Q: The target is a phage protein with this sequence: MVGISMRDTERNILNIFKTLFDEYTLSNQRALLEIERNHHGYLSINFLHYHDSYKTNNKLVQIHEINPDIHERIKNLIIEVLRGHRKIKKGA

The starting nanobody, numbered sequentially, is: QLQLVESGGGLVQAGGSLRLSCTASGFFLLMGWFRQGPGKEREFVASIIVFVSVTYYADSVKGRFTISRDNAKNTLYLQMNSLKSEDTAVYYCAAAQYVRLGLAGRQEEYEYWGKGTRVTVSS

All structures and binding effects here are computed predictions, not measurements.

The first mutant is F51R/V52D. The binder's F51 touches target L14, and its V52 touches target K18. What happens?

A: It ranks worse, so the starting design remains the parent, the design that receives the next mutations. The new side chains cannot be placed reliably. Charged groups may be unwelcome on this largely nonpolar helix face, but neither mutation can be blamed alone.

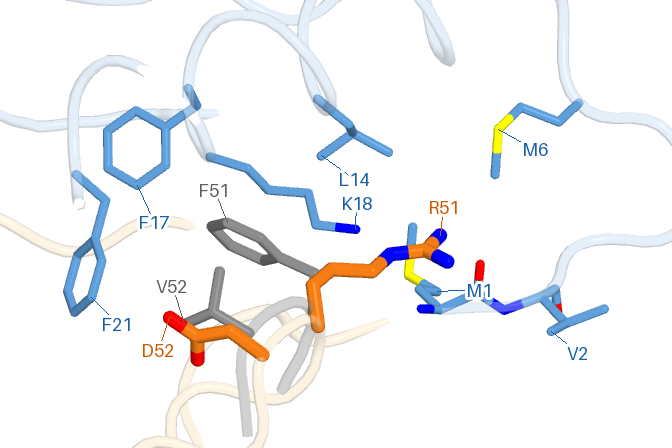
F51R/V52D is overlaid on the parent's pose near target L14, F17, K18 and F21, with old side chains gray, new ones orange and target residues blue. Throughout, dashed lines are the polar contacts of just the one model drawn; the discussion ignores those that don't recur across predictions.

Q: Binder Y98 rests against E36, on a target strand. What does Y98R do?

A: It ranks far better and becomes the parent. Arginine also lies against E36. Its positive charge probably suits a strand carrying the acidic E34 and E36, although no salt bridge appears.

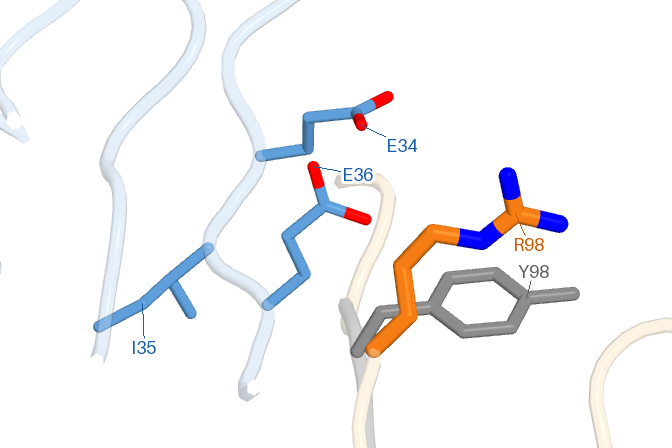
Y98R is shown beside target E34, I35 and E36.

Q: What about Q97I/L101F?

A: Binder Q97 lies against target R37, with a backbone hydrogen bond and a further hydrogen bond to it. Binder L101 sits among target F17, F21, Y24 and L33, and bonds to the L33 backbone. The mutant comes out far behind, with no dependable pose. Losing the glutamine amide or crowding in a rigid ring could each contribute.

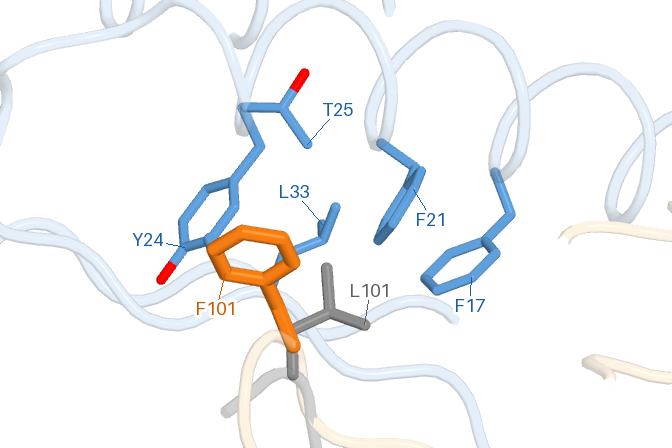
L101F is shown among target F17, F21, Y24 and L33.

Q: Binder L29 touches target I35, E36 and L43. How does L29I fare?

A: It is expected to hurt. Isoleucine keeps I35 and E36 but trades L43 for R37, and binder V99 loses its packing against target I35. Branching closer to the backbone may disturb the fit along the strand.

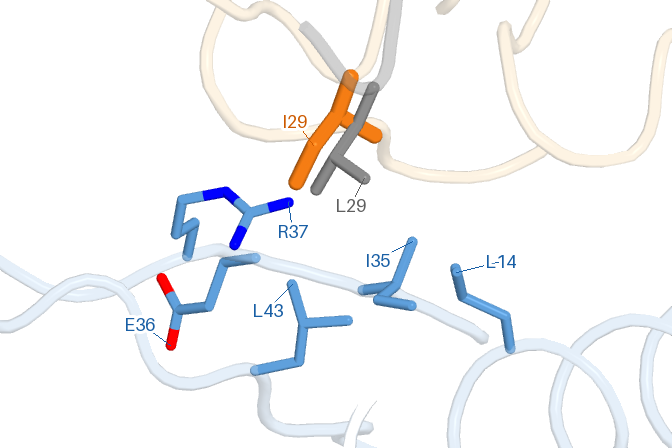
L29I appears with target I35, E36, R37 and L43.

Q: And L101W, in the cluster of target F17, F21, Y24 and L33?

A: That ranks worse. Tryptophan keeps the backbone bond and touches target F21, Y24 and T25, but no longer nestles against F17 or L33. It seems too large to sit where leucine does.

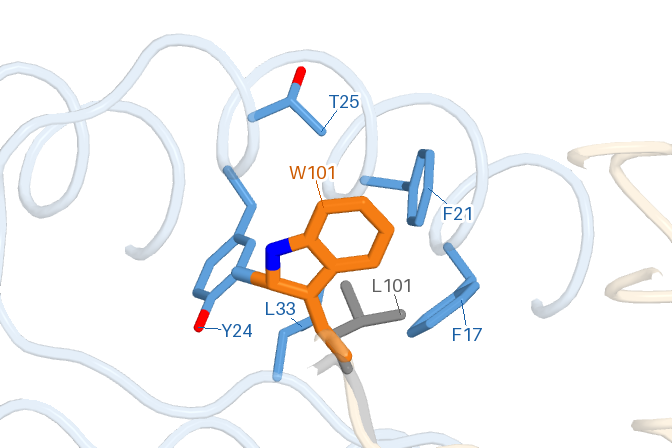
L101W appears with target F17, F21, Y24, T25 and L33.

Q: Binder V99 contacts target I35, and their backbones share a hydrogen bond. What does V99I give?

A: The mutant falls behind the parent. Both interactions persist, so the contacts do not explain the drop.

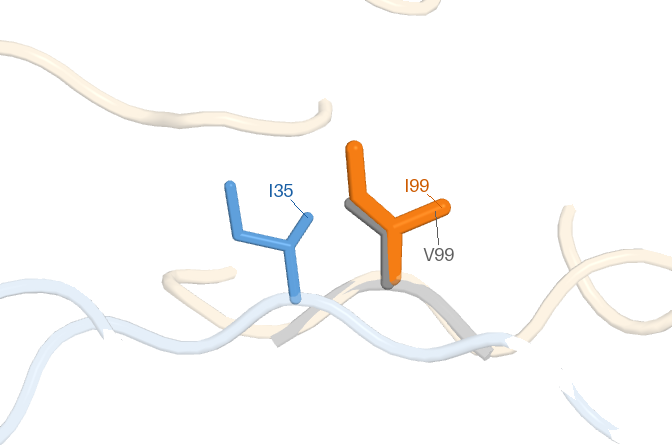
V99I is shown next to target I35.

Q: Next is V54L, where the binder's valine leans on target F21.

A: The prediction puts it behind. Leucine still touches only F21, so its extra length finds no new partner and may simply be harder to accommodate.

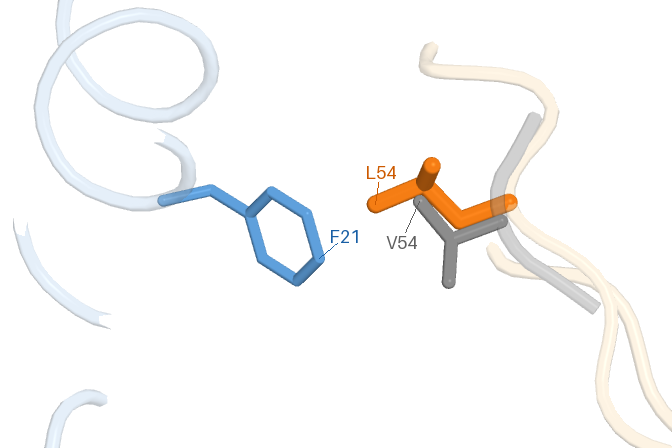
V54L is shown next to target F21.

Q: In the parent, R98 lies against target E36, while E109 has no stable contact with the target. How does R98Y/E109H compare?

A: It ranks worse. Tyrosine still meets E36, histidine finds no lasting partner, and binder R100 gains a salt bridge to target E34. The decline fits the earlier preference for arginine at 98, though the part played by E109H is not isolated.

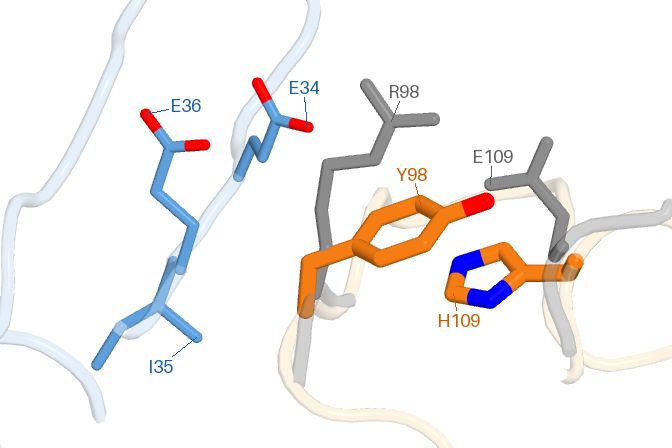
R98Y/E109H is shown with target E34, I35 and E36.

Q: Binder V52 touches only target K18. What comes of V52L?

A: It comes out far ahead and joins Y98R in the parent. Leucine reaches target F17 and F21 as well as K18, and neighboring binder F51 gains contacts with target F17 and I35. The longer side chain probably fills nonpolar space along the helix that valine leaves open.

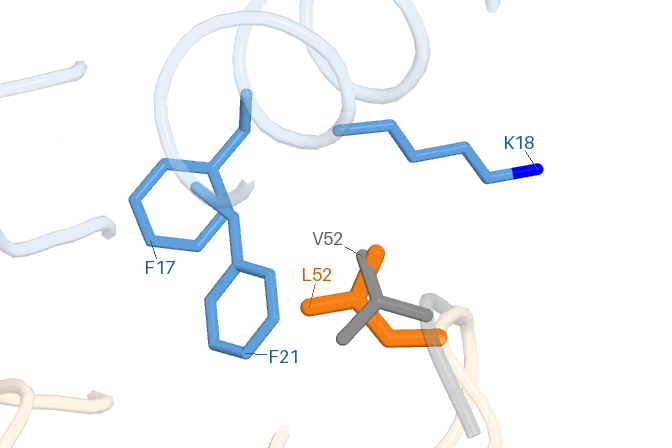
V52L appears with target F17, K18 and F21.

Q: Binder Q97 lies along target R37 and hydrogen bonds to it. What about Q97E?

A: This mutation is expected to hurt. Glutamate keeps the backbone bond and the packing, and forms a salt bridge with R37 in place of the other hydrogen bond. Meanwhile, binder L29 loses target L43. The charge pair may not repay that loss or the cost of stripping water from a carboxylate.

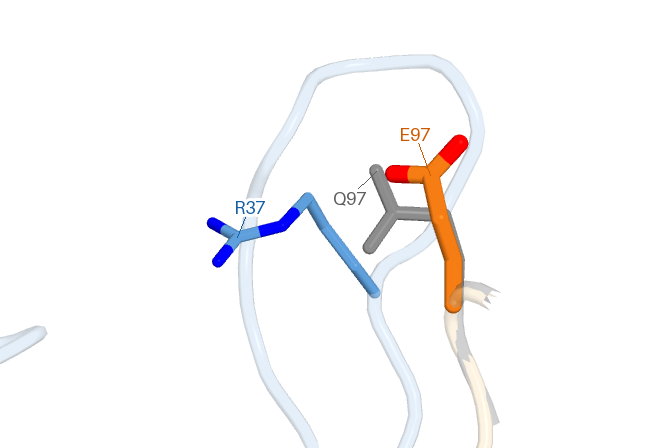
Q97E is shown beside target R37.

Q: How does L101M do, replacing the leucine amid target F17, F21, Y24 and L33?

A: It ranks about level, and the parent keeps leucine. Methionine holds the same contacts and backbone bond, while binder R98 gains a salt bridge to target E34. A flexible nonpolar chain can apparently adapt to this pocket.

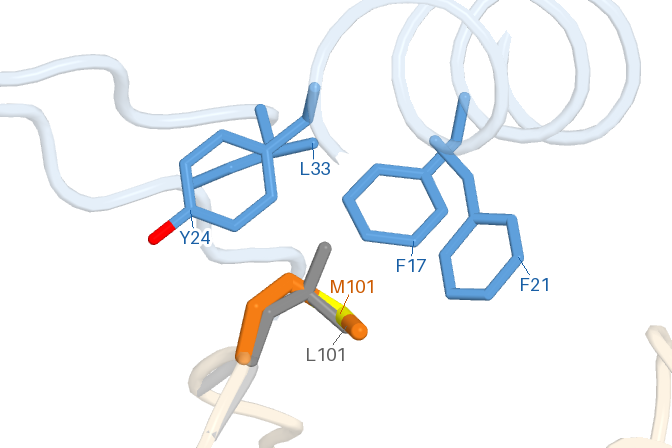
L101M appears among target F17, F21, Y24 and L33.

Q: L101V/A104V changes that same leucine, plus a binder alanine with no consistent target contact. Where does it land?

A: It ranks better, and both mutations are carried forward. Binder V101 retains leucine's partners and backbone bond, while V104 makes no lasting contact. Binder R100 now touches target L32, and Q97 loses its extra hydrogen bond to target R37. The smaller residue at 101 may seat better, or V104 may shape the loop, but the two effects cannot be separated.

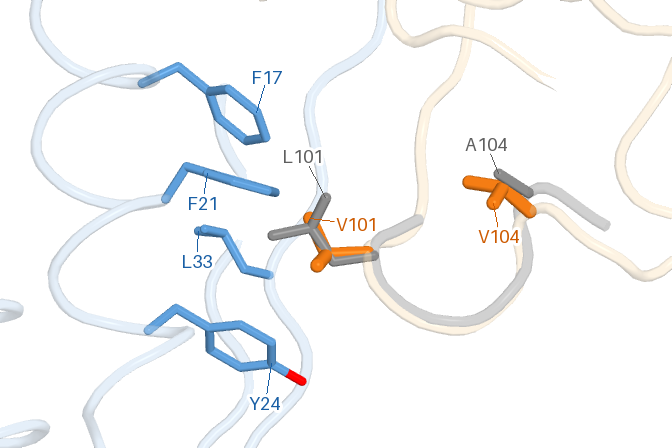
L101V/A104V is shown with target F17, F21, Y24 and L33.

Q: With valine now against target F17, F21, Y24 and L33, what does V101I do?

A: The ranking is essentially unchanged, so valine stays. Isoleucine makes the same contacts, and binder F27 picks up target I4. The pocket seems to accept several aliphatic shapes.

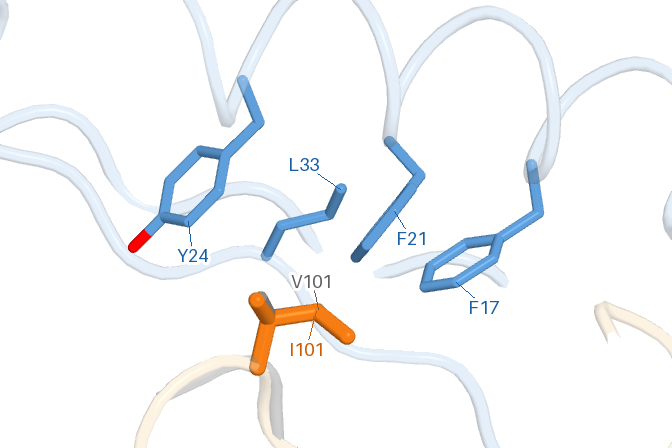
V101I appears among target F17, F21, Y24 and L33.

Q: Binder R100 lies across target L32 and E34. How about R100W?

A: It comes out behind. Tryptophan keeps both partners, adds target L33 and hydrogen bonds to E34, so lost contacts are not the explanation. Giving up a positive charge near the acidic strand may outweigh those additions.

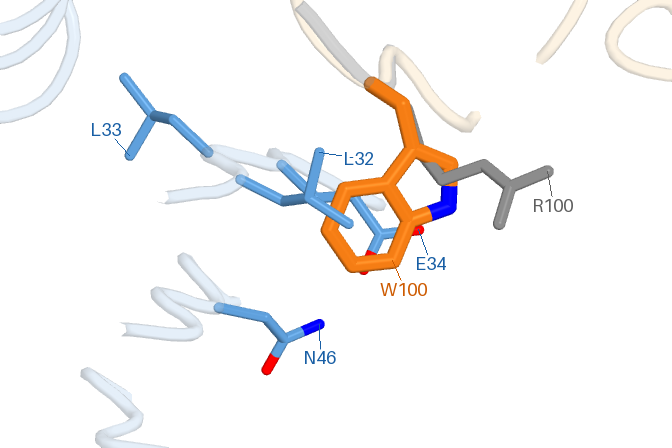
R100W is shown with target L32, L33, E34 and N46.

Q: Binder Y56 only grazes target F21. What is the effect of Y56N?

A: It roughly ties with the parent, which keeps tyrosine. Asparagine has no persistent target contact, suggesting that the ring's light touch contributes little.

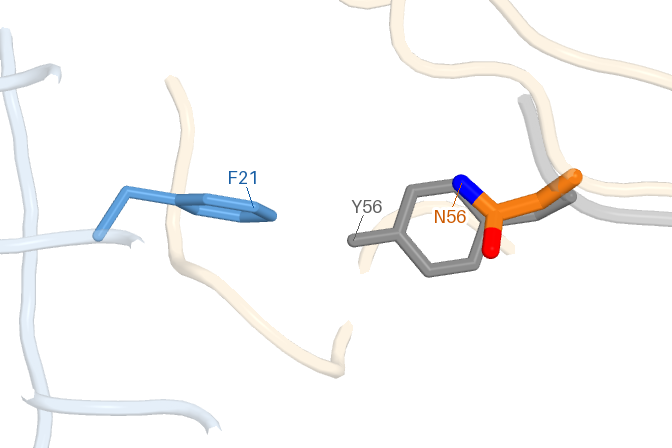
Y56N is shown near target F21.

Q: Binder L52 touches target F17, K18 and F21, and binder R100 touches target L32 and E34. What happens with L52W/R100Y?

A: The pair ranks far worse. Tryptophan meets target L14, F17 and K18 but not F21, while tyrosine touches and hydrogen bonds to E34 but leaves L32. Binder F51 exchanges target F17 and I35 for M6, and binder V54 loses target F21. Bulk at 52 may disrupt the helix packing, and the lost charge at 100 may add to the damage.

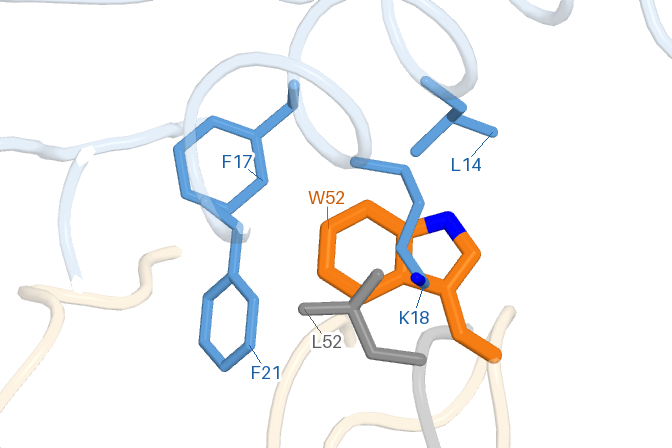
L52W appears with target L14, F17, K18 and F21.

Q: L52I/Q97N alters that leucine again, along with the binder glutamine that rests on target R37 and bonds to its backbone. How does it rank?

A: About the same, so the parent stands. Both new residues preserve their predecessors' contacts. Binder F51 again swaps target F17 and I35 for M6, and binder R100 loses target L32. Those shifts carry no evident net cost here, so they probably do not by themselves explain the previous mutant's fall.

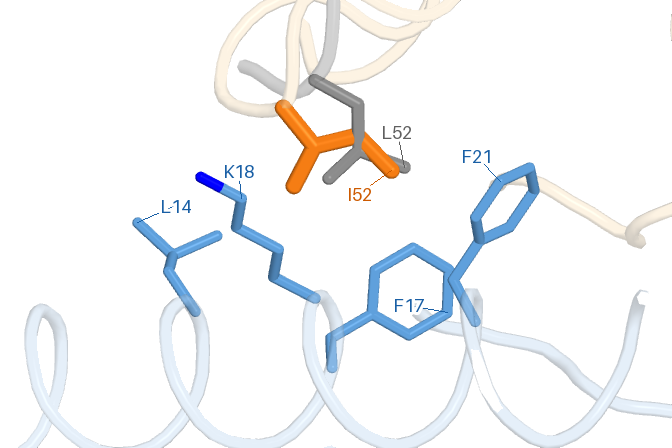
L52I appears with target L14, F17, K18 and F21.

Q: Which design is best overall?

A: The one carrying V52L/Y98R/L101V/A104V, which ranks far better than the start. Its sequence is: QLQLVESGGGLVQAGGSLRLSCTASGFFLLMGWFRQGPGKEREFVASIIVFLSVTYYADSVKGRFTISRDNAKNTLYLQMNSLKSEDTAVYYCAAAQRVRVGLVGRQEEYEYWGKGTRVTVSS

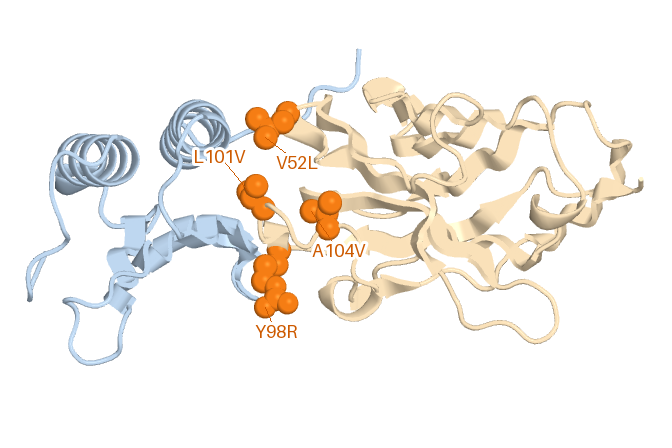
The whole final complex is shown with the target pale blue, the binder pale orange and the side chains that differ from the start as orange spheres.

Q: What does this target want from a binder?

A: The predictions favor a binder that pairs with the target's strand and covers the nonpolar face of the adjoining helix. Binder positions 97, 99 and 101 make backbone hydrogen bonds to target R37, I35 and L33, respectively. Between them, arginines at 98 and 100 are preferred over the aromatic residues tried, probably because they complement target E34 and E36. Position 97 suits a neutral amide, and glutamate ranks worse despite its salt bridge.

On the helix, the favored arrangement has binder F51 against target L14 and F17, with a medium aliphatic residue such as leucine at 52 spanning target F17, K18 and F21. Binder position 101 takes a nonaromatic hydrophobic side chain, with valine or isoleucine doing best in the company of V104.

The predictions argue against charging 51 and 52 together and against tryptophan at 101. Phenylalanine at 101 and tryptophan at 52 are also suspect, though each appears only in a double mutant. Leucine at 29 and valine at 54 and 99 are worth keeping, since even the conservative replacements tried there are expected to weaken binding.